# Mutational analysis of an antibody Fv designed against a biotin/lipoyl-containing protein

The target was a biotin/lipoyl-containing protein from Desulfobacterales.

Target sequence: PKAPSAAPKAAVAAPRPVSAVGTGTVAAPIPGLILKINVAVGDTVTAGQTVAIMEAMKMENNLTCAVSGVVQEIRVQKGSEVATGDVIMIIA

Starting Fv, with VH and VL each numbered sequentially: VH: EVKLVESGGGLVKPGGSLKLSCAASGFTLSDHDMSWIRQTPEKRLEWVATIFAGSSNAYYPDSVKGRFTISKDNARNTLYLQMSSLRSGDTALYYCTRRSKIELAIDVWGQGTTVTVSS VL: DVLMTQTPLSLPVSLGDQASISCRSSQSLVDSDGDNWLEWYLQKPGQSPKLLIYKGSNRFSGVPDRFSGSGSGTDFTLKISRVEAEDLGVYYCFQSFHWPKTFGSGTKLEIK

Here is the predicted structure of the unmutated complex.
């Protein structure tokens, strides 16, 4: 299952998220209301993982992280209202 | 003591402009989402503007978008509503309001300031 | 916009009666955790509105236990078990889940 090896199989070789190590921010893509924070400071997260849920445009939107790492800071909580670009959390 | 005091209301002709102020005391204004809510002569309540605590970005309903601007001066602990292109339908008692951090509801209302738009 | 329909618009009561006020929303106000983003406010004559109930059923600090909120999703009720003179005024429901945030038209509680 290593990236450089020629993995033979198969059907389950669906693309898995490739872990991207680094510092990242999770920011609100649109204005809305934070409904859930799925992680805590100190948790390990993987790239593509949903870390928060927000209501916007009358539907629930998953907020995902772009990098793998450890949650360093969470700036919002359930009930926080956010605008486009507001930082939700920091991962390193 | 947590308190909000509005001022700057008055009589203005259609098409005119007016700037409302809201002095906050007993809390730091920038820690809360702040809103203007108006009460029409028919006693209906209508949300008209919010400024968000974190970003200081603003949001408006379509009825006032492009005509009203909410802003704040953190050094003076004061919220503002700049109103322009006023119409008779904007006649109302304008309340300054605070969103609580625990209940996530409007826990503080000012006494209101009256805006009358009349020819 | 989310339409908030209150009934009745006027509710005459005798002191000591039970009162019941309905609020119905055109969109659901319940989130996936089961929280309802619905508030009740009372505006007494000559005063600003004051918070009574948040998240559908929680009494705000200082609100007497004769006030209770119930309902979920689109249908909500405020009940007053024994109306007192200080309870008279206009009651508004308010939804804070969807932008723009919207109020009901109000229910005036008044003496028969």
């Amino acid at each position: 299952p290593k990236a450089p090896s020629a993995a033979p199989k198969a059907a389950v070789a669906a693309p898995r998220p490739v872990s991207a190590v680094g510092t990242g921010t999770v920011a609100a893509p649109i204005p809305g209301l934070i409904l859930k924070i799925n992680v805590a400071v100190g948790d390990t997260v993987t790239a593509g993982q949903t870390v928060a849920i927000m209501e916007a445009m009358k539907m629930e939107n998953n907020l995902t992280c772009a990098v793998s790492g450890v949650v360093q800071e969470i700036r919002v909580q359930k009930g926080s209202e956010v605008a486009t670009g507001d930082v939700i959390m920091i991962i390193a | 003591e947590v308190k909000l005091v509005e001022s700057g209301g008055g009589l203005v002709k259609p098409g005119g402009s007016l700037k409302l102020s809201c002095a906050a005391s007993g809390f730091t204004l920038s820690d809360h989402d702040m809103s203007w809510i108006r009460q029409t002569p028919e006693k209906r309540l209508e949300w008209v503007a919010t400024i968000f605590a974190g970003s200081s970005n603003a949001y408006y309903p379509d009825s006032v978008k492009g005509r009203f601007t909410i802003s704040k001066d953190n050094a003076r602990n004061t919220l503002y509503l700049q109103m322009s292109s006023l119409r008779s339908g904007d006649t109302a008692l304008y309340y300054c309001t605070r969103r609580s951090k625990i209940e996530l509801a409007i826990d503080v209302w000012g006494q209101g300031t009256t805006v009358t738009v009349s020819s | 916009d989310v339409l908030m329909t209150q009934t009745p618009l006027s509710l005459p009561v005798s002191l000591g009666d039970q009162a019941s006020i309905s609020c119905r929303s055109s969109q659901s106000l319940v989130d996936s955790d089961g929280d309802n983003w619905l508030e009740w406010y009372l505006q007494k004559p000559g005063q600003s509105p004051k918070l009574l109930i948040y998240k559908g059923s929680n009494r705000f600090s200082g609100v007497p236990d004769r006030f209770s909120g119930s309902g979920s999703g689109t249908d909500f009720t405020l009940k007053i078990s024994r109306v007192e003179a200080e309870d008279l005024g206009v009651y508004y429901c308010f939804q804070s889940f969807h932008w723009p945030k919207t109020f009901g038209s109000g229910t005036k509680l008044e003496i028969k």

All structures and effects on binding were computed rather than measured, and each outcome reflects how a predicted interface was assessed.

(1) VL D31E, in CDR-L1, gave weaker predicted binding than the starting design, which served as the first baseline. VL Asp31 had rested against target Leu35 and formed a salt bridge with target Lys78, whereas the variant could not be placed reliably. Since glutamate keeps the charge, its extra length was the likelier problem.

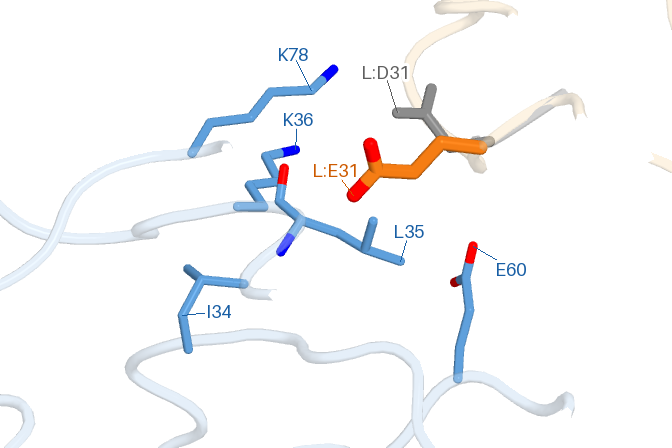
VL D31E overlaid on the baseline pose, with the old side chain in gray, the new one in orange, and target residues including Leu35, Glu60 and Lys78 in blue. Each close-up shows one of several predicted models, with close polar atoms joined by dashes; a bond that most other predictions lack is treated as absent in the text.

(2) VH R99K, in CDR-H3, was disfavored by the calculation. VH Arg99 had lain against target Glu81, formed a salt bridge with it and hydrogen-bonded to the backbone of target Gly79. No dependable complex emerged with lysine, suggesting that a positive charge alone could not replace the broad guanidinium group, which can engage neighboring acceptors at once.

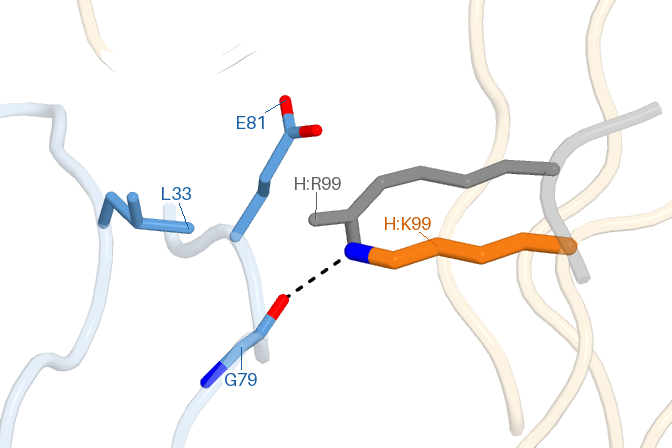
VH R99K with target Leu33, Gly79 and Glu81.

(3) With VL K101R, in CDR-L3, predicted affinity was lower. The original lysine formed a salt bridge with target Glu81. Arginine could in principle do the same, but the variant's binding mode was uncertain, and the bulkier group may have fitted poorly beside a glutamate already engaged by VH Arg99.

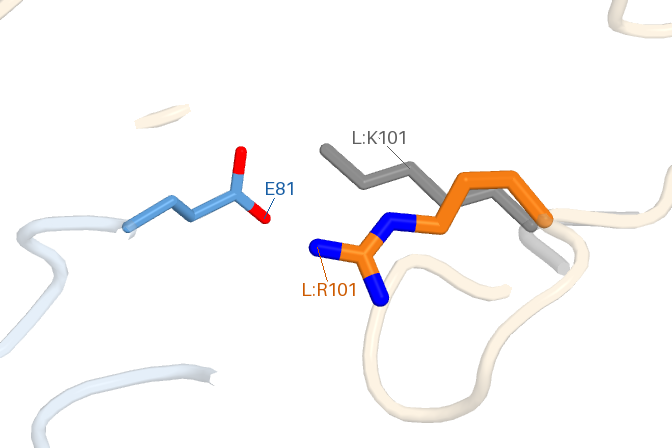
VL K101R overlaid on the baseline pose beside target Glu81.

(4) VH F52P, in CDR-H2, made the modelled interaction much stronger and became the baseline. Phenylalanine had contacted target Glu81 and Ala83; proline kept both and added Val82. VH Asp33 also settled against target Glu81, and VH Asn57 gained a hydrogen bond to the backbone of target Thr84. In exchange, VL Asp31 lost its contact with target Leu35, and VL Ser32 its backbone hydrogen bond to target Glu60. The compact, rigid ring probably let CDR-H2 sit closer to this strand of the target.

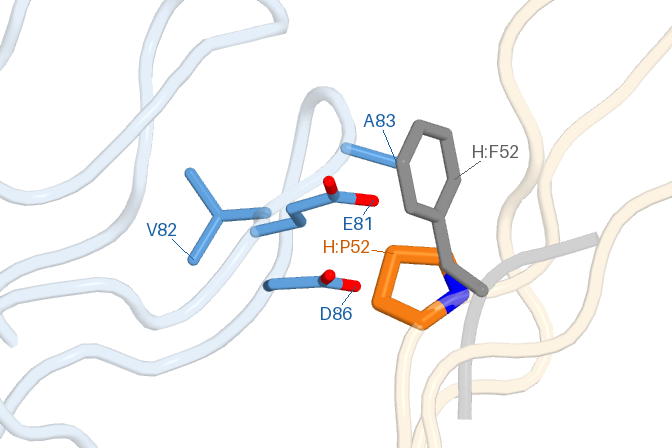
VH F52P with target Glu81, Val82, Ala83 and Asp86.

(5) The calculation strongly disfavored VL F97N, in CDR-L3. The phenyl ring had covered target Leu33, Leu35 and Glu55, and without it no trustworthy pose was found. A small polar amide was presumably a poor partner for the hydrophobic surface formed by these leucines.

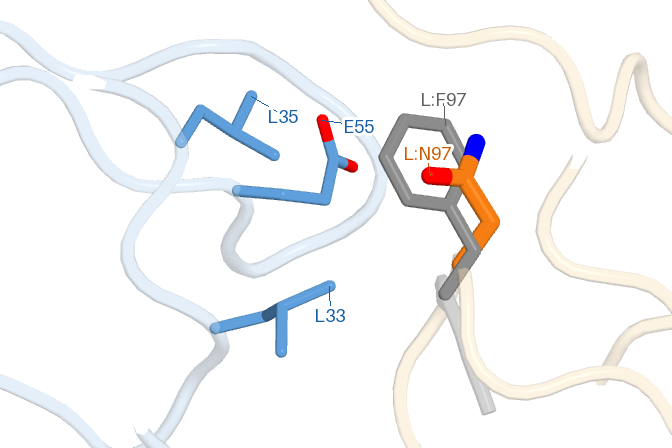
VL F97N overlaid on the baseline pose with target Leu33, Leu35 and Glu55.

(6) Predicted binding was much weaker for VH R99N. Arginine had still linked target Gly79 and Glu81 in the baseline, while the variant's position on the target was unresolved. Asparagine lacks the reach, charge and guanidinium group of arginine, and probably could not maintain that link.

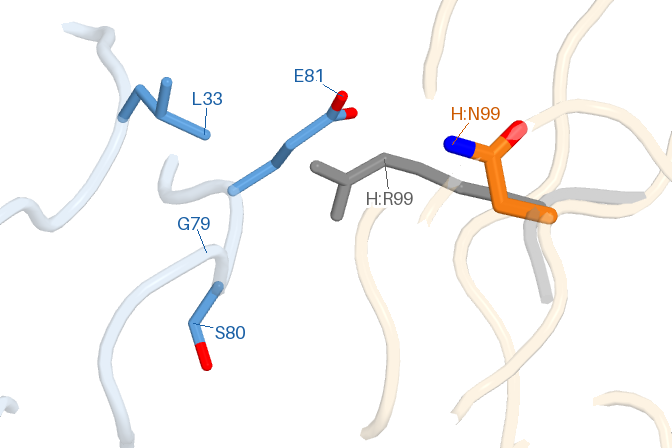
VH R99N overlaid on the baseline pose with target Leu33, Gly79, Ser80 and Glu81.

(7) VH A58S, in CDR-H2, left predicted affinity essentially unchanged and was not kept. Alanine and serine each only grazed target Ala83, so the added hydroxyl apparently found no useful partner.

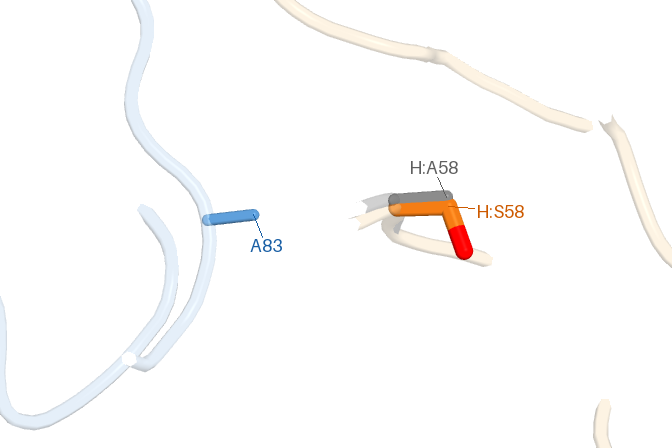
VH A58S beside target Ala83.

(8) The modelled interaction weakened with VL D35F, in CDR-L1. A salt bridge to target Lys78 gave way to packing against the same residue. Although an aromatic ring can lie along the methylene chain of a lysine, charge pairing appeared to be worth more here.

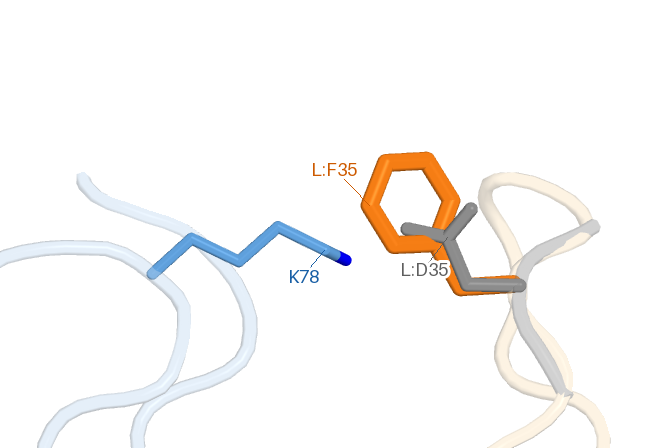
VL D35F beside target Lys78.

(9) VL W99F, in CDR-L3, was favored by the calculation and carried forward. In the baseline, tryptophan had leaned on target Pro31, Gly32 and Glu81, whereas phenylalanine merely brushed target Lys58. However, VH Tyr59 gained a hydrogen bond to target Glu81 and a contact with target Ala83, while VH Asp33 ceased to pack against Glu81. The benefit therefore seemed indirect, perhaps because the smaller ring left room for VH Tyr59 to approach.

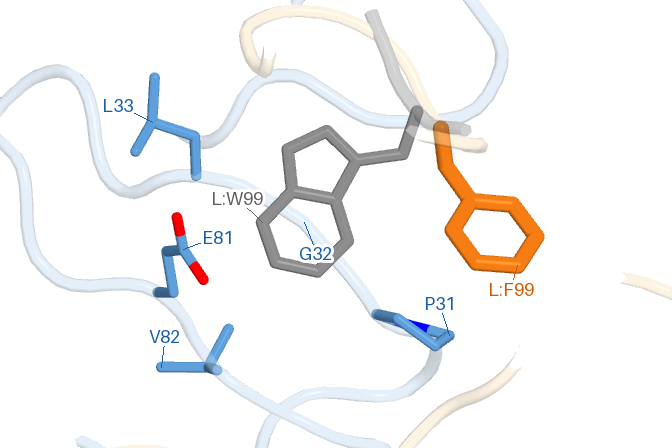
VL W99F with target Pro31, Gly32, Leu33, Glu81 and Val82.

(10) VH T50S, in CDR-H2, made no appreciable difference to predicted binding, and the baseline stood. Both residues had only marginal contact with target Glu81, which suggested that the threonine methyl group contributed little.

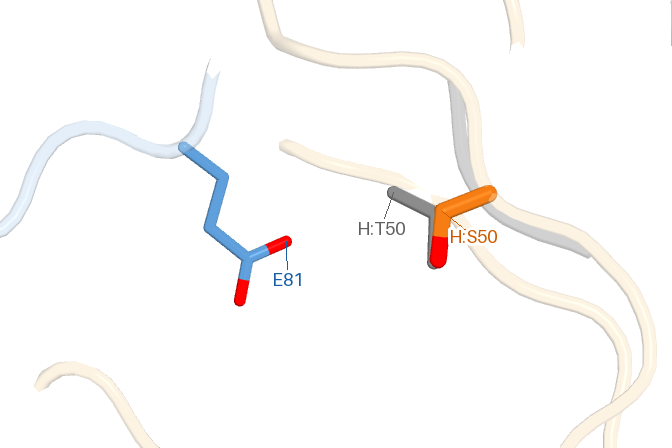
VH T50S beside target Glu81.

(11) Predicted affinity was higher with VH D33S, in CDR-H1, and the mutation joined the baseline. Aspartate had held a negative charge close to target Glu81; serine formed a hydrogen bond with it instead. Relief of the repulsion, together with the new bond, plausibly outweighed the accompanying loss of the hydrogen bond between VH Tyr59 and the same glutamate.

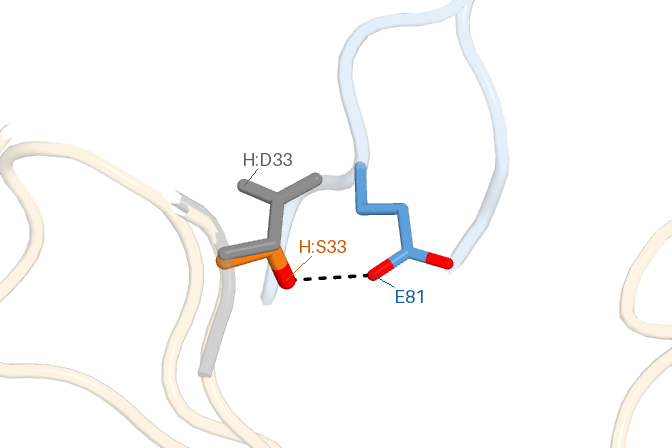
VH D33S beside target Glu81.

(12) VH P52Y made the modelled interaction much weaker. Tyrosine contacted target Glu81, Val82 and Ala83, as proline had, but VH Ser55 lost its hydrogen bond to target Asp86 and VH Tyr59 no longer lay against target Ala83. Given that phenylalanine had also fared much worse than proline, a large aromatic residue here probably disturbed the seating of the rest of CDR-H2.

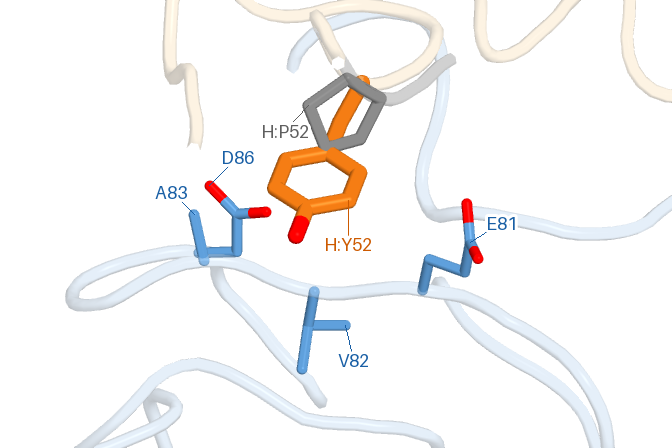
VH P52Y, with the baseline binder overlaid on the variant's pose, alongside target Glu81, Val82, Ala83 and Asp86.

(13) VH R99Q lowered predicted affinity. Glutamine scarcely reached target Glu81 and reproduced neither the salt bridge nor the hydrogen bond to the backbone of target Gly79. VL Phe97 also lost contact with target Leu35. Together with the lysine and asparagine variants, this implied that the site needed the charge and the hydrogen-bonding geometry of arginine in combination.

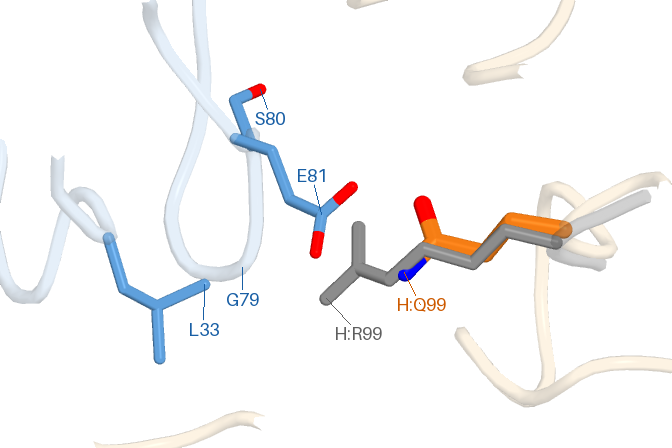
VH R99Q with target Leu33, Gly79, Ser80 and Glu81.

(14) For VH S55P, in CDR-H2, predicted binding was weaker. Serine had hydrogen-bonded to target Asp86, whereas proline, which has neither a hydroxyl nor a backbone NH, made no persistent contact. Target Asp86 gained hydrogen bonds with VH Ser56 and the backbone of VH Asn57, but these apparently did not compensate.

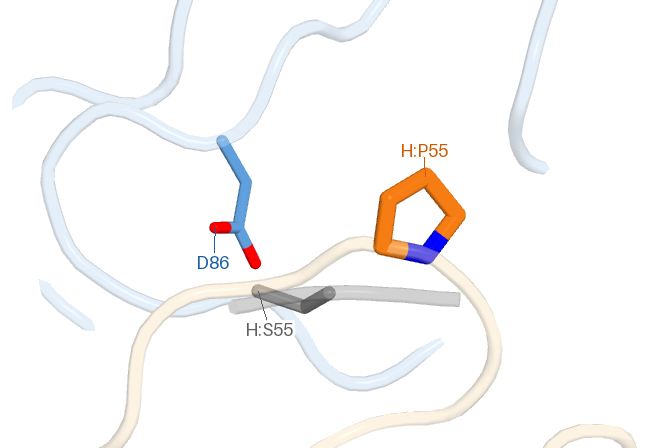
VH S55P beside target Asp86.

(15) VL D31S was neither favored nor disfavored by the calculation and was not adopted. The salt bridge to target Lys78 disappeared, but serine nestled against target Leu35, and VL Ser32 gained backbone and side-chain hydrogen bonds to target Glu60. These changes may have offset one another. Alongside the glutamate variant, the result suggested that a short side chain mattered more here than a negative charge.

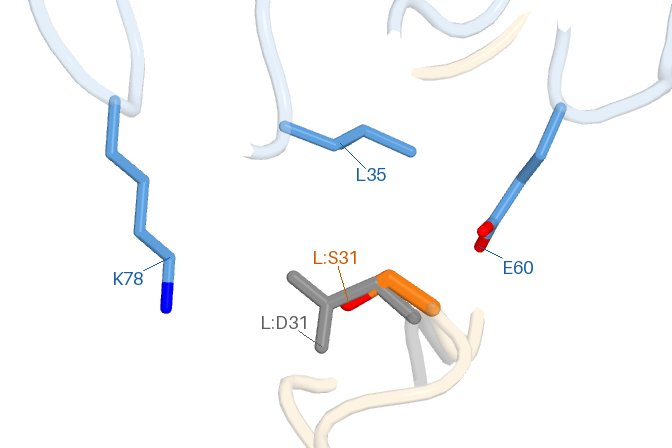
VL D31S with target Leu35, Glu60 and Lys78.

The best design overall was variant 11, which combined VH D33S/F52P with VL W99F. Its predicted binding was much stronger than that of the starting Fv, and its interface was modelled with confidence.

Final Fv: VH: EVKLVESGGGLVKPGGSLKLSCAASGFTLSDHSMSWIRQTPEKRLEWVATIPAGSSNAYYPDSVKGRFTISKDNARNTLYLQMSSLRSGDTALYYCTRRSKIELAIDVWGQGTTVTVSS VL: DVLMTQTPLSLPVSLGDQASISCRSSQSLVDSDGDNWLEWYLQKPGQSPKLLIYKGSNRFSGVPDRFSGSGSGTDFTLKISRVEAEDLGVYYCFQSFHFPKTFGSGTKLEIK

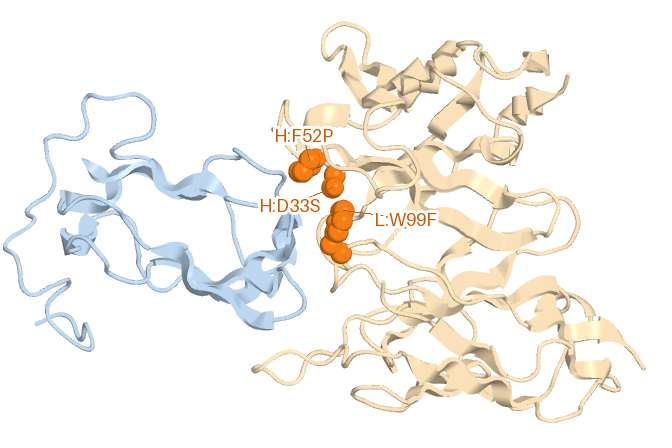
The final complex, with the target in pale blue, the binder in pale orange, and the side chains of VH D33S/F52P and VL W99F as orange spheres.

Overall, the predictions favored a binder organized around target Glu81, with salt bridges from VH Arg99 and VL Lys101 and a small, neutral hydrogen-bond donor at VH position 33. Along the adjoining target stretch from Val82 to Asp86, they favored a compact proline at VH position 52, supported by hydrogen bonds from VH Ser55 and Asn57 and packing from VH Tyr59. Phenylalanine was preferred to the larger tryptophan at VL position 99.

Elsewhere, the favored design covered the hydrophobic patch of target Leu33 and Leu35 with VL Phe97, aided at Leu33 by VL Trp37. It met target Lys78 with VL Asp31, Asp33 and Asp35, of which Asp31 could become serine at little predicted cost. VH positions 50 and 58 likewise tolerated serine. The calculations argued against an acidic residue beside target Glu81, any of the tested replacements for VH Arg99, and arginine at VL position 101. They also disfavored aromatic bulk at VH position 52 or VL position 35, proline at VH position 55, a longer acid at VL position 31, and a small polar residue in place of VL Phe97.